Target, a barstar (barnase inhibitor) domain-containing protein: MTDHVVTLDLDGVTDKAGLMDRCARALELPDWFGRNWDALADSLGDRSVRPEGSADQELLLVVRNWRPYAEARPDEWAIAQEVFTEASEGATGLTVALALGRPLP

Starting binder, a 71-residue helical minibinder: MTIREFVEKLREMLKSNIYHLREILRHIRRYETGAIDYVTLLKQLAPLVTSEQKKAIQKYTMQVSRDELAQ

Folding the sequences together gives this model.
Amino acid sequence: MTDHVVTLDLDGVTDKAGLMDRCARALELPDWFGRNWDALADSLGDRSVRPEGSADQELLLVVRNWRPYAEARPDEWAIAQEVFTEASEGATGLTVALALGRPLP
Amino acid sequence: MTIREFVEKLREMLKSNIYHLREILRHIRRYETGAIDYVTLLKQLAPLVTSEQKKAIQKYTMQVSRDELAQ
């Protein structure tokens, strides 16, 4: 019962290419990663494509600092959210969660 | 869905975890008061909840984010 937590930090990300780069770094994706939404979805759904030593662990990918990107690129963010949600619904041991702020008073 | 409504849904869903309930409620309250951030809340809840409950939490989180961006 071991959970592995990885952070996808979107601070400074301004476009799809930046998002794909951060995903590739956080998940240690290989050089042949296609850097498109379909390739990302395939990678998130593939247990064999996981960071060092985590293939048999439940993986929690927490997305931080997403609001500036979401506001600047709402159409791309909507696609990213669909990709993250579909990955979390799979039986691959990966859950993608957005970091929320504090509850409002 | 607001973050406050999200917290209420967390309490409702997780009250069935009888053996861990006091600890779960403590973590939720600490997030609610600002003593811990959301990432810390998830790390603390992960060993106490089922995989299905983790998926439900993810879906609630996505609902909150969409509603906040709609403003």

The site comprised target strands carrying V5, V62, R64 and T95 to L98, a helical surface spanning W66 to E89, and a loop from A99 to L104. Binder helix 4 lay along the helical surface and the neighbouring strand, helix 3 faced the strands, and helices 1 and 2 reached the loop. No binding experiments were performed, and all structures and outcomes described here were computed. Each variant was made from, and compared with, the best design up to that point, called the parent.

The first variant combined Y31→R in helix 2 with K59→R in helix 4 and was predicted to bind better. Binder Y31 had hydrogen-bonded to the backbone of target G101 and rested against P103, whereas R31 made no lasting contact. Binder R59 only grazed target E89, with which K59 had formed a salt bridge. These local losses did not explain the gain, although binder T61 acquired a hydrogen bond to the backbone of target L98. Neither edit could be credited alone, and both were carried forward.

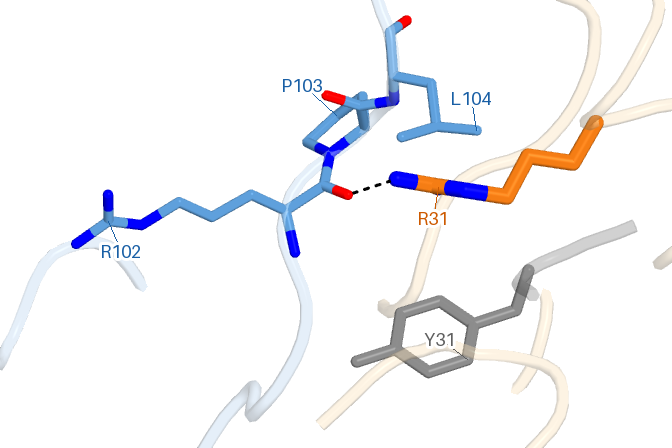
Y31→R near target R102, P103 and L104, with the old binder laid onto the new pose (old side chain gray, new side chain orange, target residues blue). Throughout, dashed lines are the polar contacts of just the one model drawn; some don't hold up in repeat predictions, and the text doesn't count them.

With K43→I in helix 3 and Q58→L in helix 4, computed binding went down sharply. In the parent, K43 touched target V5, while Q58 hydrogen-bonded to target T85 and lay against S88, T95 and V96. The variant could not be placed reliably on the target, so its contacts gave no explanation, and the loss could not be assigned to either edit. The parent was retained.

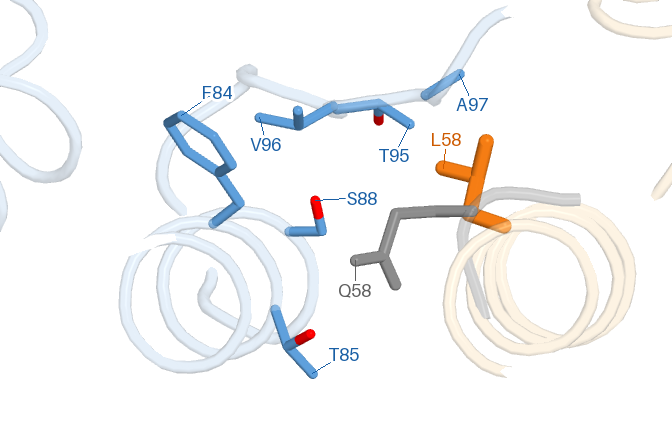
Q58→L among target T85, S88, T95 and V96.

R31→E was predicted to be tolerated, with about the same rank as the parent. Neither arginine nor glutamate held a persistent contact with the target, which probably explained why reversing the charge mattered so little. The edit was not kept.

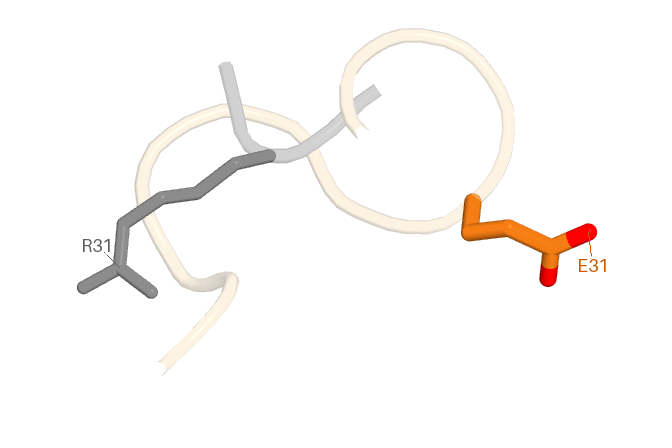
R31→E, with the old binder laid onto the new pose and no target residue close enough to be drawn.

Y38→F in helix 3 left computed binding essentially unchanged. The tyrosine had lain against target A99, L100 and G101, and the phenylalanine covered nearly the same stretch, L98 to L100. The hydroxyl group therefore appeared dispensable in this parent, which stayed as it was.

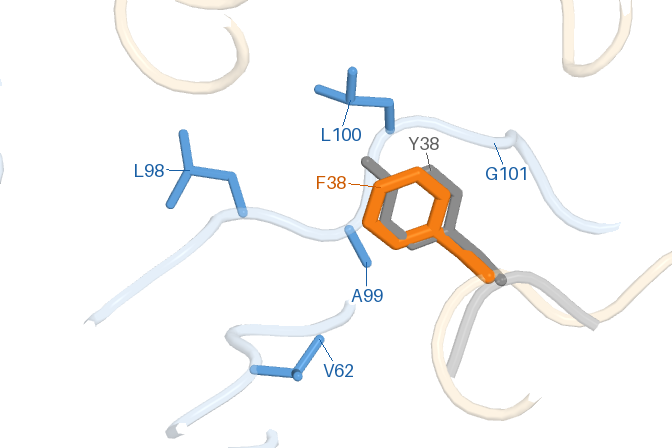
Y38→F beside target V62 and L98 to G101.

The variant carrying R31→Y and Q58→H ranked higher. The restored binder Y31 regained its hydrogen bond to the backbone of target G101 and its contact with P103. Binder H58 preserved the glutamine's hydrogen bond to target T85 and added bonds to S88 and the V96 backbone. Histidine offers both a hydrogen-bond donor and an acceptor on a flat ring, which plausibly suited this hydroxyl-lined patch, but the contributions of the two edits were not separated. This variant became the parent.

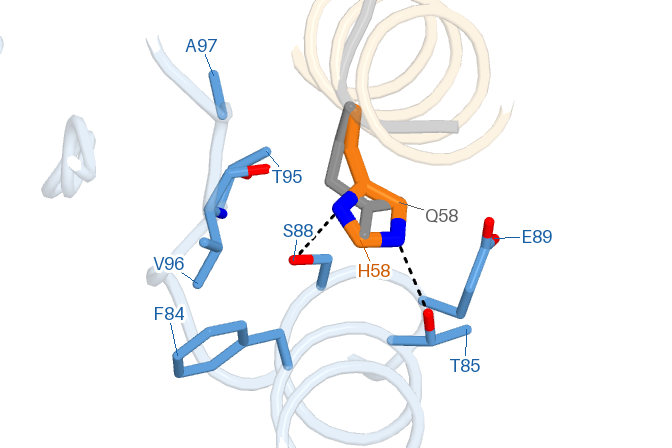
Q58→H among target F84, T85, S88 and V96.

Together, K55→N and T61→M in helix 4 were predicted to bind worse. Binder N55 stayed against target E89 but lacked the lysine's hydrogen bond to its backbone. Binder M61 touched target A97 as well as L98 and L100, yet lost the threonine's hydrogen bond to the L98 backbone. The added nonpolar contact apparently did not make up for the lost bonds, though either edit could have been responsible. Both were discarded.

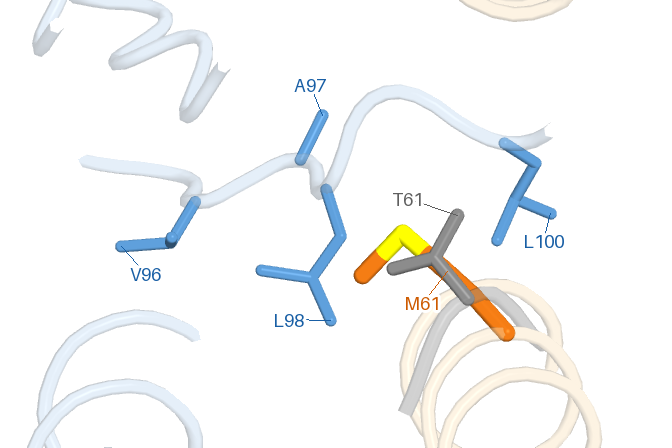
T61→M against target V96, A97, L98 and L100.

Computed binding went down with M62→L and E68→S, both in helix 4. Binder M62 had reached target Q81, F84 and L98, and the shorter, branched leucine no longer met F84. At binder position 68, a salt bridge to target R67 gave way to a hydrogen bond from the neutral serine. Poorer nonpolar packing, the lost charge pair or both could have accounted for the decline, and neither edit was kept.

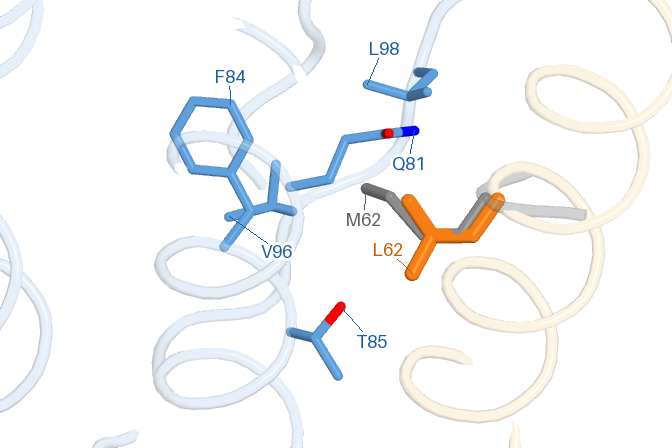
M62→L near target Q81, F84 and L98.

The single edit T61→V was predicted to be severely damaging. The parent's threonine sat against target L98 and L100 and hydrogen-bonded to the L98 backbone, whereas no dependable binding arrangement emerged for the variant. Valine has almost the same shape as threonine, with a methyl group in place of the hydroxyl. The result therefore suggested that this hydroxyl helped to anchor helix 4 on the target strand. T61 was retained.

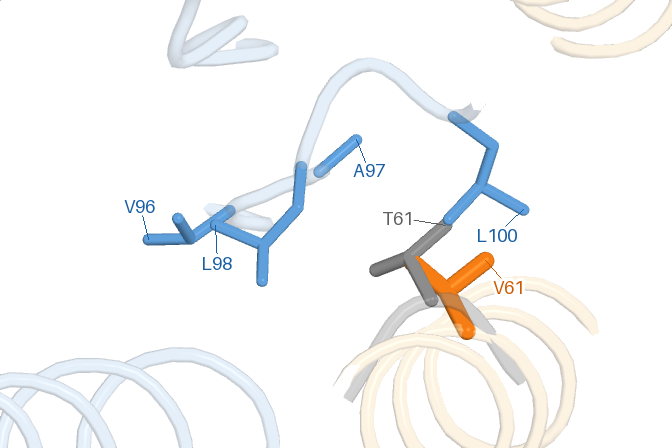
T61→V beside target V96 to L98 and L100.

E68→K ranked lower than the parent. The binder's glutamate had formed a salt bridge with target R67, which the lysine scarcely reached. Replacing an attractive charge pair with two positive charges was the likely cause, in keeping with the decline of the earlier variant containing S68. The parent kept E68.

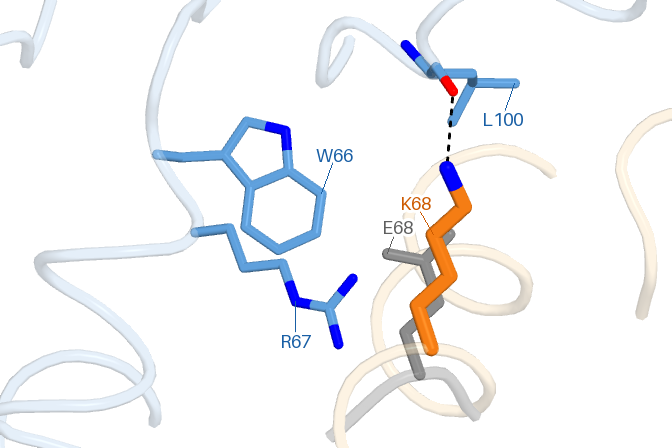
E68→K near target W66, R67 and L100.

I3→Q in helix 1 was predicted to be advantageous. The isoleucine had lain along target L100 to P103, while the glutamine touched L100 and L104 and hydrogen-bonded to the R102 backbone. An amide can pair with the exposed backbone groups of a loop as a hydrocarbon side chain cannot, which may have produced the gain. The edit was carried forward.

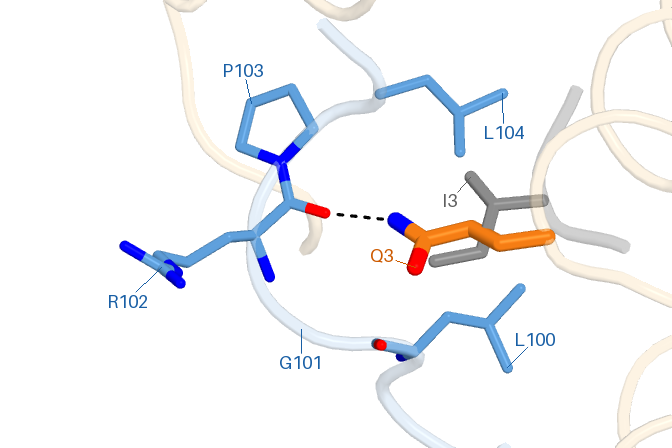
I3→Q along the target loop from L100 to L104.

With Y38→G, computed binding went up. In this parent, the tyrosine contacted target V62 and L98 to L100 and hydrogen-bonded to the L98 backbone. The glycine only brushed target A99 and G101. Binder V39 gained a contact with target V62, but binder Q3 lost its hydrogen bond to target R102. The contacts did not readily explain the improvement, although removing the side chain may have let helix 3 settle more favorably. This variant became the parent.

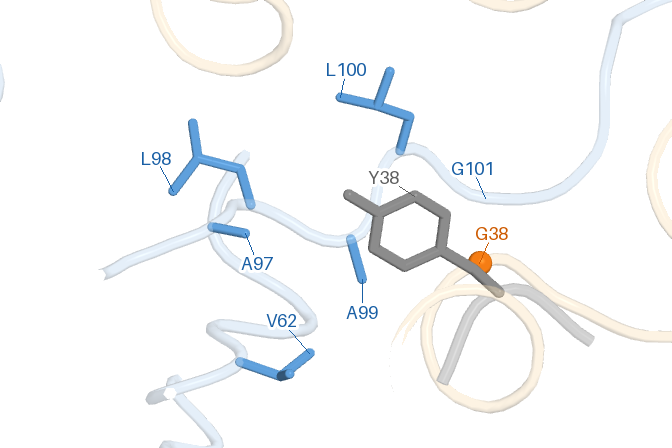
Y38→G facing target V62 and A97 to G101.

G38→L was predicted to bind far worse. Leucine restored packing against target A99 and L100, where glycine had made little contact. In helix 4, however, binder M62 lost its contact with target F84 and its backbone hydrogen bond to Q81, and binder S65 lost its hydrogen bond to target W77. With tyrosine also ranking below glycine, and phenylalanine having matched tyrosine, this suggested that bulk here compromised the fit elsewhere. G38 was retained.

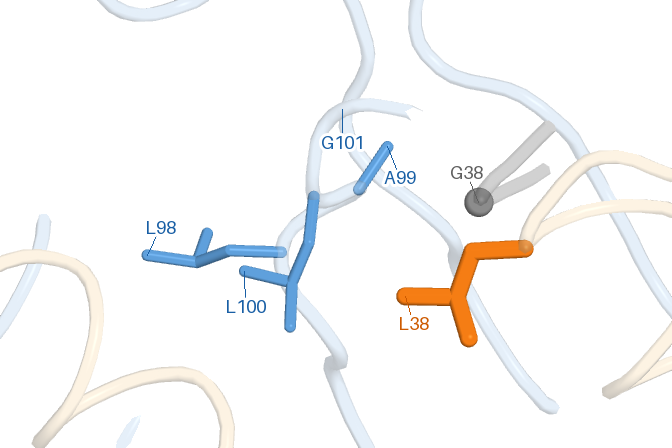
G38→L next to target L98, A99, L100 and G101.

H58→M ranked about level with the parent. Methionine gave up the histidine's hydrogen bonds to target T85, S88 and V96, but still lay against those residues and extended to E89 and T95. Broader packing apparently compensated, implying that hydrogen bonding was not essential here and that its loss alone was unlikely to explain the earlier variant containing L58. The parent kept H58.

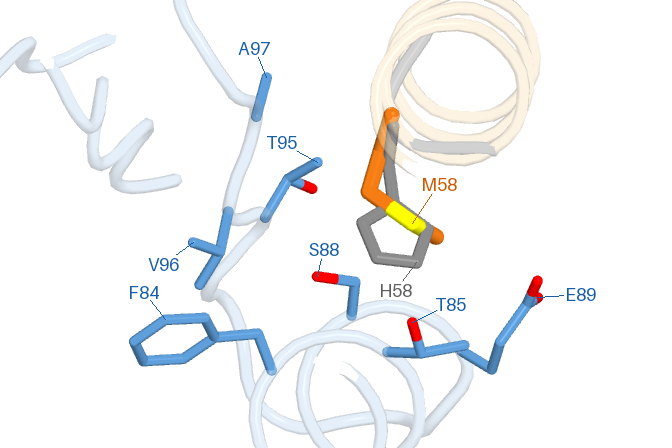
H58→M among target T85, S88, E89, T95 and V96.

L69→V, near the end of helix 4, was expected neither to help nor to hurt. The leucine touched target A70, E71 and W77, and the smaller valine reached only A70. The other contacts thus seemed to contribute little at this edge of the interface. The edit was not carried forward.

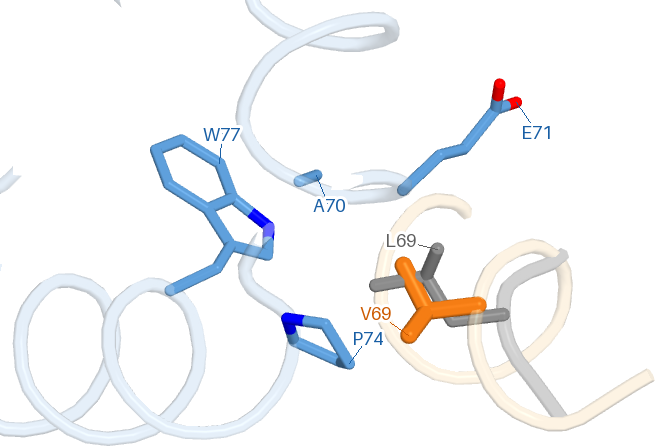
L69→V near target A70, E71, P74 and W77.

E32→Q in helix 2 made no appreciable difference to computed binding. Both side chains only skimmed target P103, so the negative charge probably had little role at the interface. The parent was unchanged.

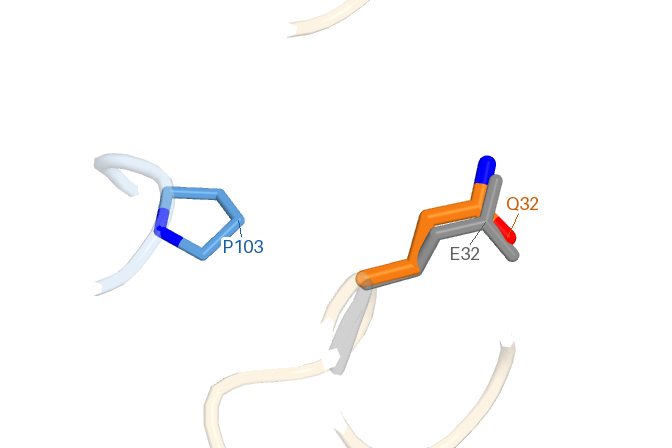
E32→Q beside target P103.

The combination of Y31→V and L69→H was expected to hurt substantially. Binder V31 lost the tyrosine's hydrogen bond to the backbone of target G101 and most of its contact with P103. Binder H69 remained against target A70 and E71 but no longer met W77. Because L69→V had shed the W77 contact without penalty, the loss of Y31 was a plausible cause. However, an earlier variant had ranked higher despite losing Y31, and the more polar histidine might have carried its own cost, so the cause remained unresolved. Neither edit was kept.

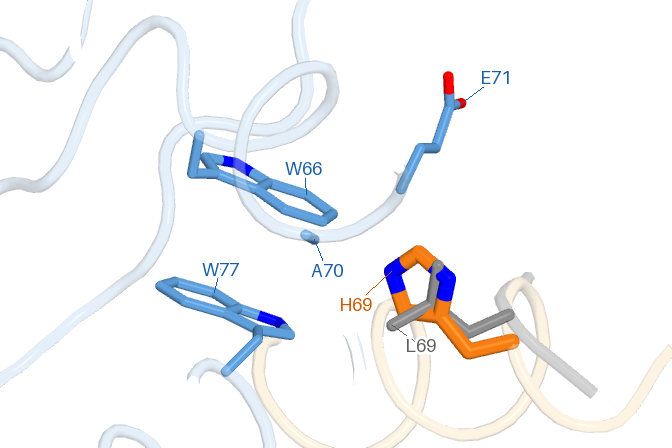
L69→H near target W66, A70, E71 and W77.

The best design was the parent established by Y38→G, which differed from the start by I3→Q, Y38→G, Q58→H and K59→R. It was predicted to bind far better than the starting binder, and its interface was modelled with confidence.

Best design: MTQREFVEKLREMLKSNIYHLREILRHIRRYETGAIDGVTLLKQLAPLVTSEQKKAIHRYTMQVSRDELAQ

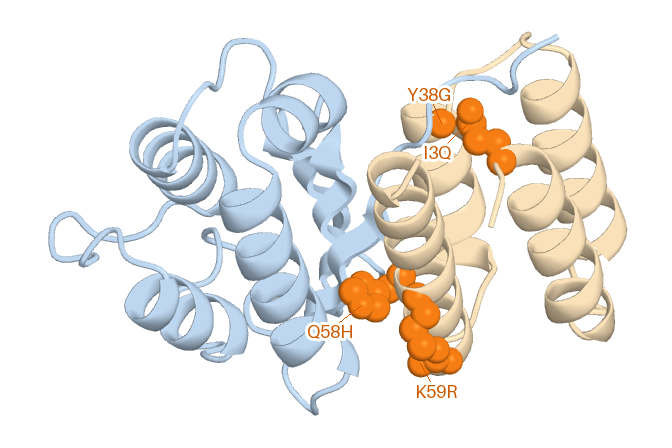
The whole final complex, with the target pale blue, the binder pale orange and the side chains that differ from the start as orange spheres.

Overall, the predictions favored an interface carried mainly by binder helix 4. Single edits supported a small hydroxyl-bearing threonine at position 61, bonded to the backbone of target L98, and an acidic residue at 68 opposite target R67. Position 58 accepted histidine or methionine between target T85, S88 and V96. Methionine at 62, reaching target F84, and arginine at 59, paired with target E89, also belonged to the favored design, though they were examined only in paired edits. Around the target loop, where binder F6, T61 and V64 met target L100, the predictions favored polar glutamine at 3, glycine at 38 and, less certainly, tyrosine at 31. Position 32 tolerated loss of its charge, and 69 a smaller nonpolar side chain.

The predictions argued against valine at binder position 61, a positive charge at 68 and bulk at 38, even when that bulk added local contacts. They also disfavored the pairs I43 with L58, N55 with M61, L62 with S68, and V31 with H69, without establishing which member of each was responsible.